# Shaping a minibinder for a TorD/DmsD family chaperone

The target was a TorD/DmsD family molecular chaperone from Deferribacterales, possibly a single domain of it, and the binder was a 72-residue minibinder.

Target sequence: MDYIKVNVISHILSVFFYDPKDIFADESEELFKEYEEVIRDYGSEYLDVFKNIKNSFYQLDLEELRVDYAKLFVGPFKLLAYPYGSVYLEEEKLLNGITTKEVEKLYLRANLELSDVKNVTADHIAVELEFISYMAHKLSENSNDNESLEILSEFIEKYYRPFASQLSKDIIKNAETEFYKNIGKMLELFTESLSNLDLSKKY

Starting binder: MTAEERKERRKALYEEVMEMLEEMKEEGDVDKEKKVKLKLLARQLEHDADPGIKFPGGDPFDLFESMLSFIR

The predicted pose of the binder on its target:
């Protein structure tokens, strides 16, 4: 597995799943420039979808993005693409389910826990993408860390892929902006790239 | 950690990361993997919010220091 690519793409995706007002400051041009450079080096198959995200951002104002963000990910009336694992993985489709607790246990096995700074649960897509990014970083520095590999493999197979694959379809279907539609496409492409990998491969 | 201590610590780490990037540039900058990791970390230190994950019982900022220590 190319752990540097996983680290890069998972991090970039995680950033775009937070509120646009919290992400985009006066230097949003520098953010897109820097991310495009790293994608060109370590995730060139994502370059076209990322350029679509970038170009659509400059054709919209921030309020348009925030309206689409709220409709997709926050509510309140209909859950179009509610970005929590328990909503997709459990029959009751509620926050703070059994799978949320299982994700927390996996984080703890990796010597991590949910930070309270984002006011979300552990199985929010952005937090899960941060976890994947961090674990990929660890494995890029030490690919013989079999414990981290086992934790990441279980997390992706049981909690991430079944959730993120459905979430990306909902985003693509329901996004009103090209910005979020292409974020959905990038998430779909990333999640599919993980489904064909054998994380327990002989090493 | 206080808000002022966090701001000072964040600034110090950012300056260290930027110095490492400049040194790589002066030395011919052939380690693309290290360069990418430092660029992403610099971005998080300058503009991104604190991480959504952290070490148990710790401050979210400690994760940034850990990431940098792996790179060194």
């Amino acid at each position: 597995m190319d752990y540097i690519k996983v680290n890069v793409i998972s991090h970039i995706l995680s950033v775009f799943f937070y509120d646009p007002k919290d992400i985009f400051a006066d230097e949003s041009e520098e953010l897109f420039k820097e991310y495009e450079e790293v994608i060109r080096d370590y995730g060139s198959e994502y370059l076209d979808v990322f350029k679509n995200i970038k170009n659509s951002f400059y054709q919209l104002d921030l309020e348009e993005l925030r309206v689409d963000y709220a409709k997709l990910f926050v509510g309140p009336f209909k859950l179009l693409a509610y970005p929590y694992g328990s909503v997709y993985l459990e029959e009751e489709k509620l926050l703070n389910g059994i799978t949320t607790k299982e994700v927390e246990k996996l984080y703890l096995r990796a010597n991590l826990e949910l930070s309270d700074v984002k006011n979300v649960t552990a199985d929010h897509i952005a937090v899960e993408l941060e976890f994947i990014s961090y674990m990929a970083h660890k494995l890029s520095e030490n690919s013989n860390d079999n414990e981290s590999l086992e934790i990441l493999s279980e997390f992706i197979e049981k909690y991430y892929r079944p959730f993120a694959s459905q979430l990306s379809k909902d985003i693509i279907k329901n996004a009103e902006t090209e910005f979020y539609k292409n974020i959905g496409k990038m998430l779909e492409l990333f999640t599919e790239s993980l489904s064909n990998l054998d994380l327990s491969k002989k090493y | 950690m206080t808000a002022e201590e966090r701001k000072e610590r964040r600034k110090a780490l950012y300056e260290e990361v930027m110095e490492m990037l400049e040194e790589m540039k002066e030395e011919g900058d052939v380690d693309k993997e290290k360069k990418v990791k430092l660029k992403l970390l610099a971005r998080q230190l300058e503009h991104d919010a604190d991480p959504g994950i952290k070490f148990p019982g710790g401050d979210p900022f400690d994760l940034f220091e850990s990431m940098l220590s792996f790179i060194r």

The target site combined an acidic stretch (E27, E30, E34), nonpolar and aromatic side chains (V8, V15, Y35, Y42), a loop from N111 to K118, and a helical face from E130 to E141.

Structures and outcomes alike were computed rather than measured, with each swap's effect inferred from a predicted interface. Every trial started from the best design so far and was compared with it. Swapped residues always belong to the binder.

## Trial 1: K39Y

The K39Y variant was predicted to be a weaker binder than the starting design. On binder helix 2, K39 had formed a salt bridge with target E37, whereas tyrosine lay against target E30 and E34. A neutral ring may have suited these acidic surroundings less well.

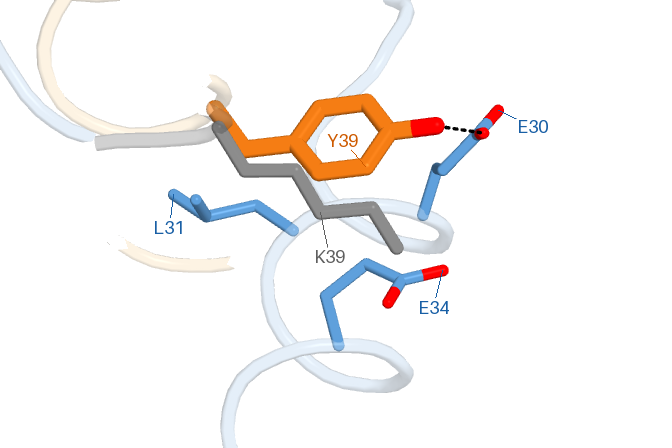
K39Y near target E30, L31 and E34, with the old binder laid onto the new pose (old side chain gray, new orange, target residues blue). Each close-up shows one of several predicted models, with close polar atoms joined by dashes; a bond that most other predictions lack is treated as absent in the text.

## Trial 2: E46K

The prediction was that E46K strengthened binding. E46, on helix 2, had held a negative charge close to target E27. Lysine only grazed that residue, so the gain probably came from relieving repulsion. The swap was kept.

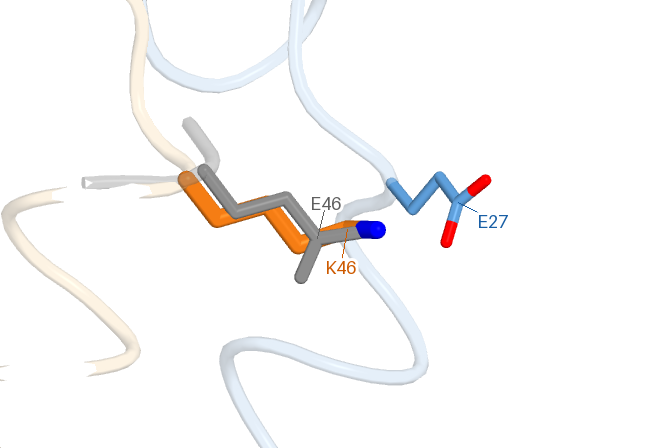
E46K beside target E27.

## Trial 3: L40A+Q44Y+D50S+P60Q

The expected effect of L40A+Q44Y+D50S+P60Q was much weaker binding. Binder L40 and Q44 had rested on target V8 and H11 respectively, D50 had made a backbone hydrogen bond with target K118, and P60 had been peripheral. The variant could not be placed reliably, leaving no new contacts to explain the loss.

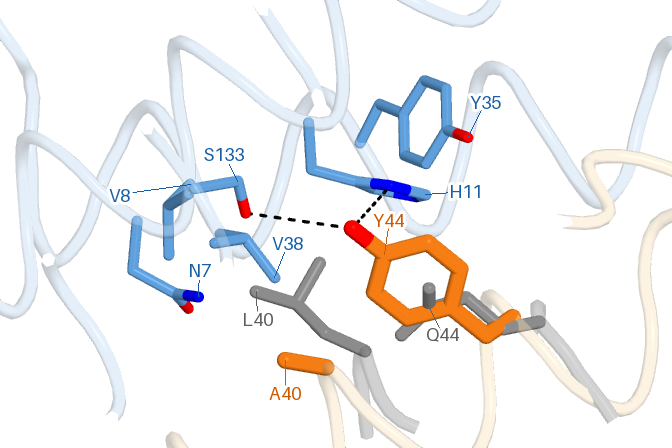
L40A and Q44Y with target N7, V8, H11 and Y35.

## Trial 4: P56V

The P56V variant was modelled as roughly equivalent to the best design so far. In the binder loop, valine kept proline's contacts with target N111 and L112 and reached E113. Unlike proline, it has a backbone NH, and it gained a backbone hydrogen bond with target N111. This brought no clear benefit, and proline stayed.

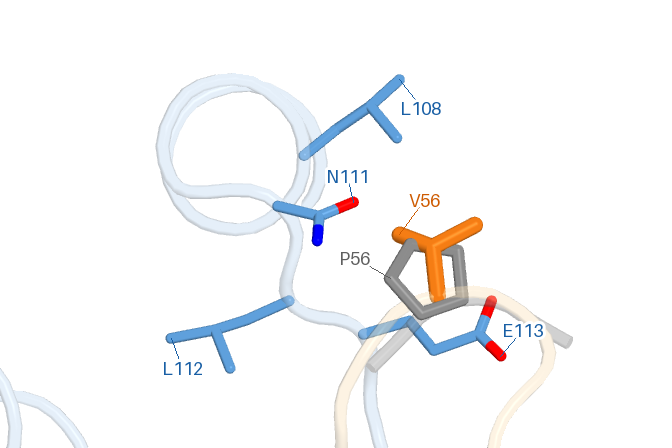
P56V with target L108, N111, L112 and E113.

## Trial 5: V36Y+A49M+F55M+F70I

The prediction was that V36Y+A49M+F55M+F70I weakened binding. Binder Y36 added a hydrogen bond to target D41, and M49 reached target V15. However, M55 loosened the contact with target L112, and I70 lost target K138. The losses may have outweighed the gains, but no swap could be singled out.

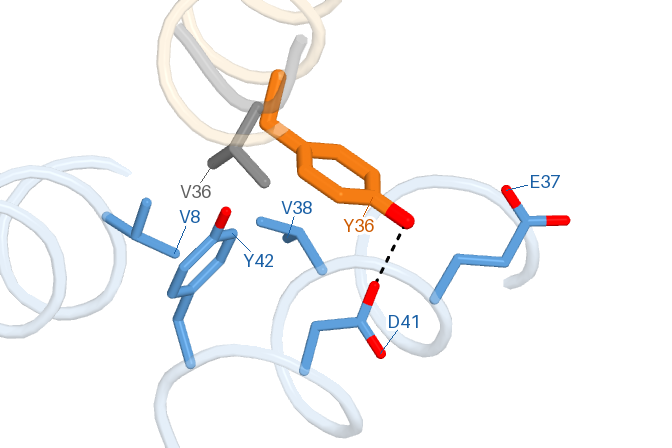
V36Y with target V38, D41 and Y42.

## Trial 6: R43I+F55L+S66D

The expected effect of R43I+F55L+S66D was stronger binding. On helix 2, isoleucine traded arginine's salt bridge with target E34 for packing against E34, while still touching Y35. Binder L55 only brushed target L112, where phenylalanine had rested, and D66 preserved serine's hydrogen bond to target Y134.

Elsewhere, binder H47 gained contact with target L31, and binder F70 with target Y134, suggesting a closer overall fit. All three swaps were carried forward, their separate contributions unknown.

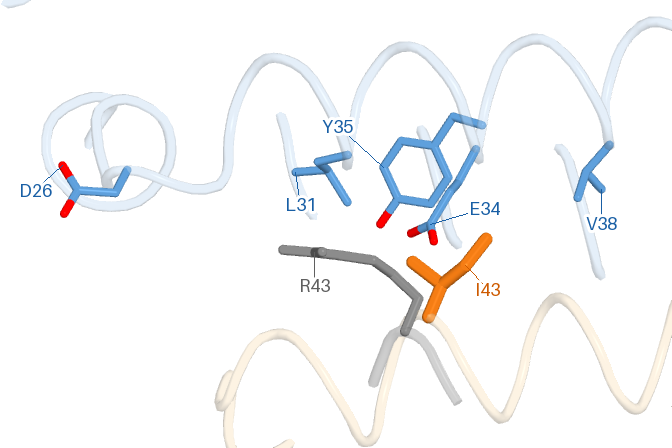
R43I with target L31, E34 and Y35.

## Trial 7: L63I

The L63I variant was predicted to be an equivalent binder. On helix 3, both isomers leaned on target Y134, so the branching of the side chain apparently mattered little. Leucine stayed.

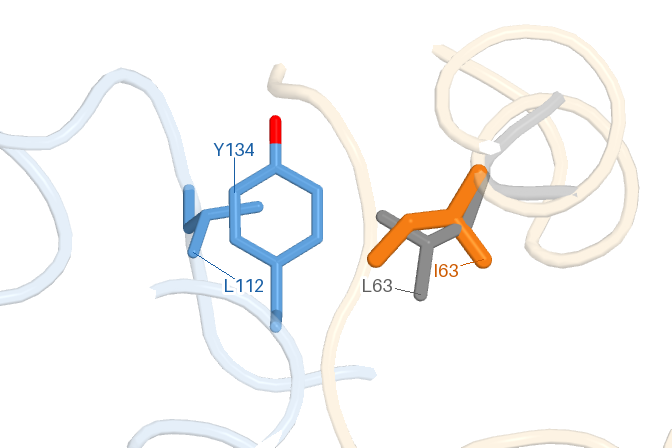
L63I with target L112 and Y134.

## Trial 8: P56V

On the updated design, the prediction was that P56V left binding about unchanged. Valine again added a backbone hydrogen bond with target N111, and binder I53 gained contact with target F131. Extra contacts did not amount to a better design, and the swap was dropped.

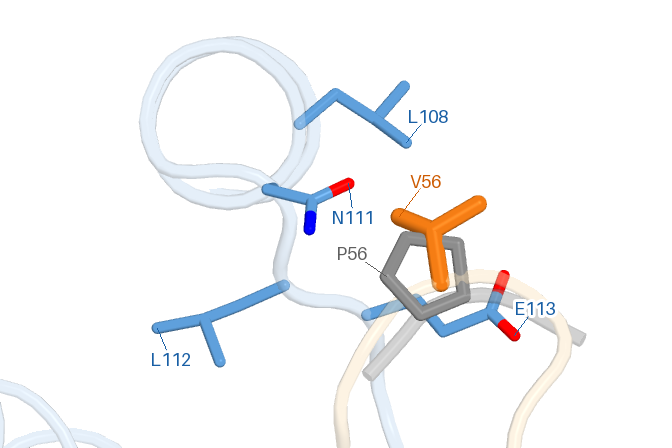
P56V beside target L108, N111, L112 and E113.

## Trial 9: I43Y+K46E+P56D

The expected effect of I43Y+K46E+P56D was weaker binding. Binder Y43 left target E34 and Y35 to hydrogen-bond with the target backbone at D22 and F24. K46E replaced a salt bridge to target E30 with a like charge near E27, and binder D56 sat close to target E113. Repulsion was a plausible cause, consistent with trial 2.

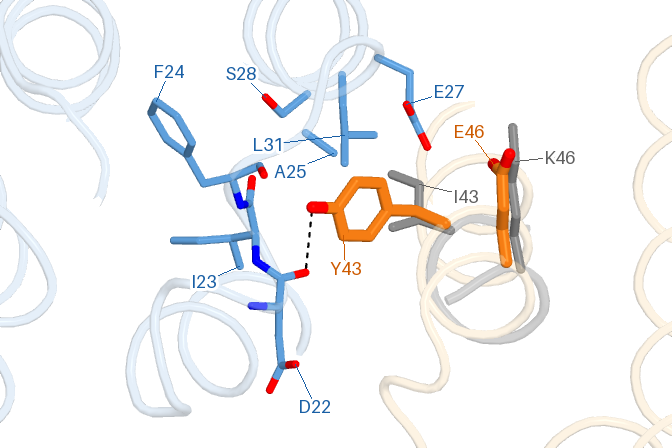
I43Y and K46E with target D22, F24, E27 and L31, the old binder laid onto the new pose.

## Trial 10: K37R+L40F+I53T+I71L

The K37R+L40F+I53T+I71L variant was predicted to be a far weaker binder. Binder K37 had paired with target E141, L40 had fitted against target N7, V8 and H11, I53 against target E130 and Y134, and I71 against target H137. No dependable bound arrangement emerged, so crowding by phenylalanine or lost packing with threonine remained conjectures.

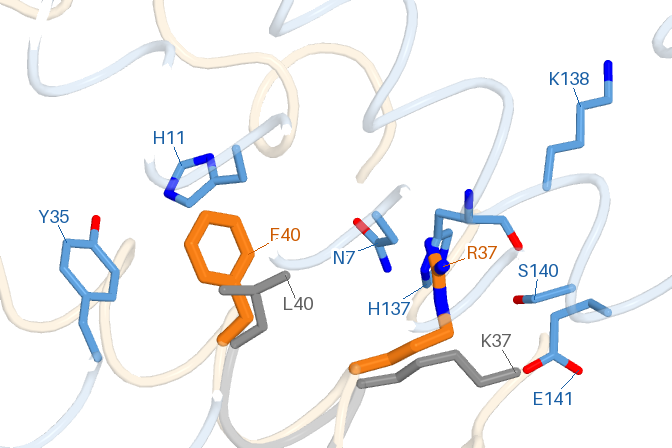
K37R and L40F with target N7, H11, H137 and E141, the variant laid onto the earlier design's pose.

## Trial 11: V36A+P51E+K54F+F70Y

The prediction was that V36A+P51E+K54F+F70Y greatly weakened binding. Binder K54 had held target E113 through both a salt bridge and a backbone hydrogen bond. Phenylalanine gave these up to sit among target residues including Y107, L114 and F131. Binder E51 lost the backbone bond to target S115, Y70 lost target Y134, and A36 still touched target Y42. Disrupted pairing between the loops may explain the drop.

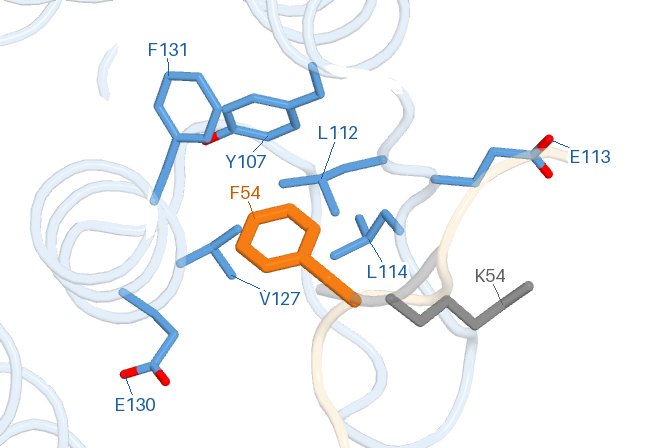
K54F with target Y107, E113, L114 and F131.

## Trial 12: I43V+H47N+P51H+I71H

The expected effect of I43V+H47N+P51H+I71H was much weaker binding. Binder V43 packed much as isoleucine had, but N47 lost histidine's hydrogen bonds to target E27 and E34. New hydrogen bonds from binder H51 to target E130 and binder H71 to target E141 apparently failed to offset this and the lost packing on target H137.

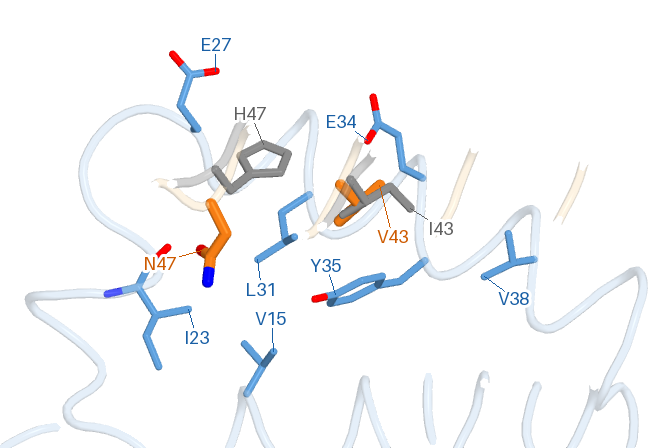
I43V and H47N with target E27, L31, E34 and Y35.

## Trial 13: K37R+P51S+D66L+I71L

The K37R+P51S+D66L+I71L variant was modelled as a far weaker binder. Binder R37, S51 and L71 largely kept their predecessors' partners. L66, however, could not replace aspartate's hydrogen bond to target Y134, and binder F70 also left that ring. This implicated the hold on Y134, although K37R and I71L had also featured in trial 10's large drop.

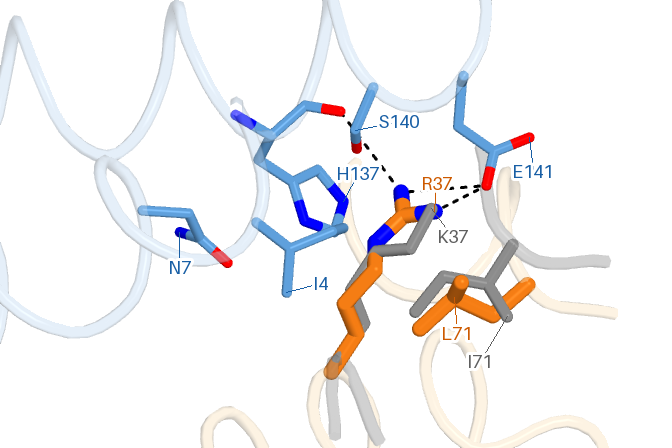
K37R and I71L with target I4, H137, S140 and E141.

## Trial 14: K37E+K39I+D50N+L55S

The prediction was that K37E+K39I+D50N+L55S sharply weakened binding. Reversing the charge at binder position 37 removed the salt bridge to target E141 and the hydrogen bond to S140, leaving bonds to target N7 and H137 instead. This seemed the likeliest cause, since binder positions 39 and 55 remained marginal and N50 kept the backbone bond with target K118.

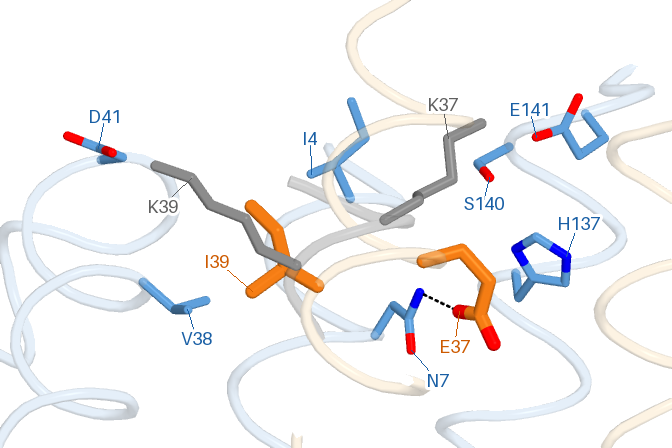
K37E and K39I with target N7, V38, H137 and E141.

## Trial 15: H47F+I53A+P60S

The expected effect of H47F+I53A+P60S was much weaker binding. Binder F47 still lay against target E27 and L31, but its ring could not hydrogen-bond to the glutamates. A53 lost isoleucine's packing on target E130 and Y134, while S60 lost an already faint contact. The binder loop also shed backbone bonds to target E113 and S115, so the damage may have been shared between helix and loop.

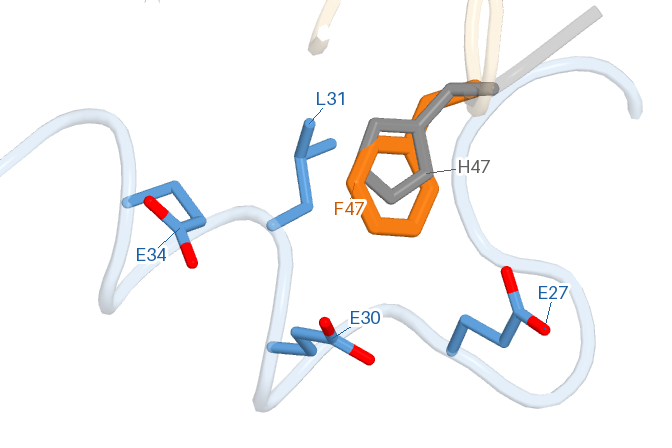
H47F with target E27, E30, L31 and E34.

## Trial 16: Q44M+A49L+P51L+F70M

The Q44M+A49L+P51L+F70M variant was predicted to be a stronger binder. Binder L49 reached target V15, where alanine had made no lasting contact, and L51 exchanged a backbone bond with target S115 for packing on E130. Binder M44 stayed on target H11, and M70 kept target Y134, H137 and K138 while leaving E141. Added nonpolar contact plausibly helped, and all four swaps were kept.

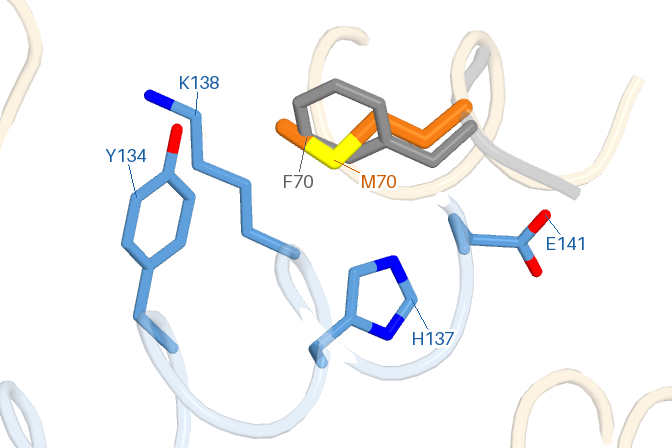
F70M with target Y134, H137, K138 and E141.

## Trial 17: K32L+V36A+L40N+L51I

The prediction was that K32L+V36A+L40N+L51I left binding about unchanged. Binder L32 and A36 still engaged target Y42, N40 shifted from target N7 and V8 to H11, and I51 remained on target E130. The interface seemed to absorb these rearrangements, and none was adopted.

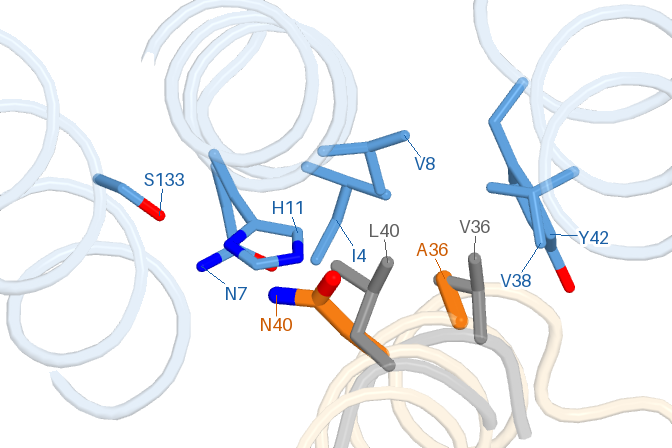
V36A and L40N with target N7, V8, H11 and Y42.

## What this target wants from a binder

The best design overall came from trial 16 and was predicted to bind far better than the start. It carried R43I+Q44M+E46K+A49L+P51L+F55L+S66D+F70M.

Final binder: MTAEERKERRKALYEEVMEMLEEMKEEGDVDKEKKVKLKLLAIMLKHDLDLGIKLPGGDPFDLFEDMLSMIR

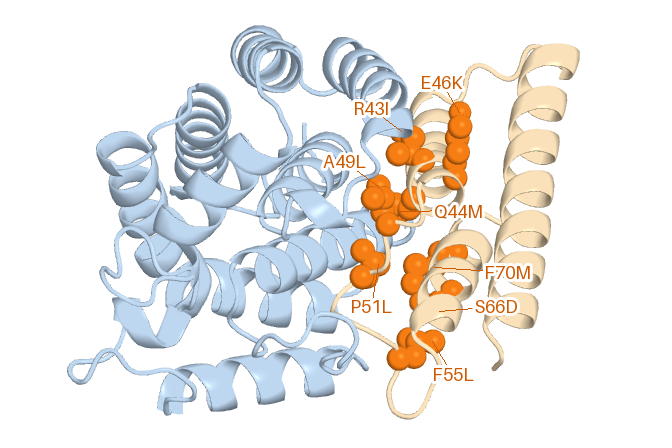
The final complex, with the target pale blue, the binder pale orange and side chains that differ from the start as orange spheres.

The predictions favored positive or hydrogen-bonding side chains opposite the target's glutamates: binder K46 and H47 at the acidic stretch, K37 at target E141, and K54 at target E113. They also favored nonpolar packing from binder I43, M44, L49, L51, I53 and M70, and a hydrogen-bonding residue at position 66 for target Y134. Only E46K improved the design in isolation, so the other preferences rested on grouped swaps.

Binder positions 56 and 63 tolerated the nonpolar alternatives tried. The predictions argued against placing acids beside the target's glutamates, shrinking binder I53, or trading the polar bonds of binder positions 47, 54 and 66 for nonpolar bulk.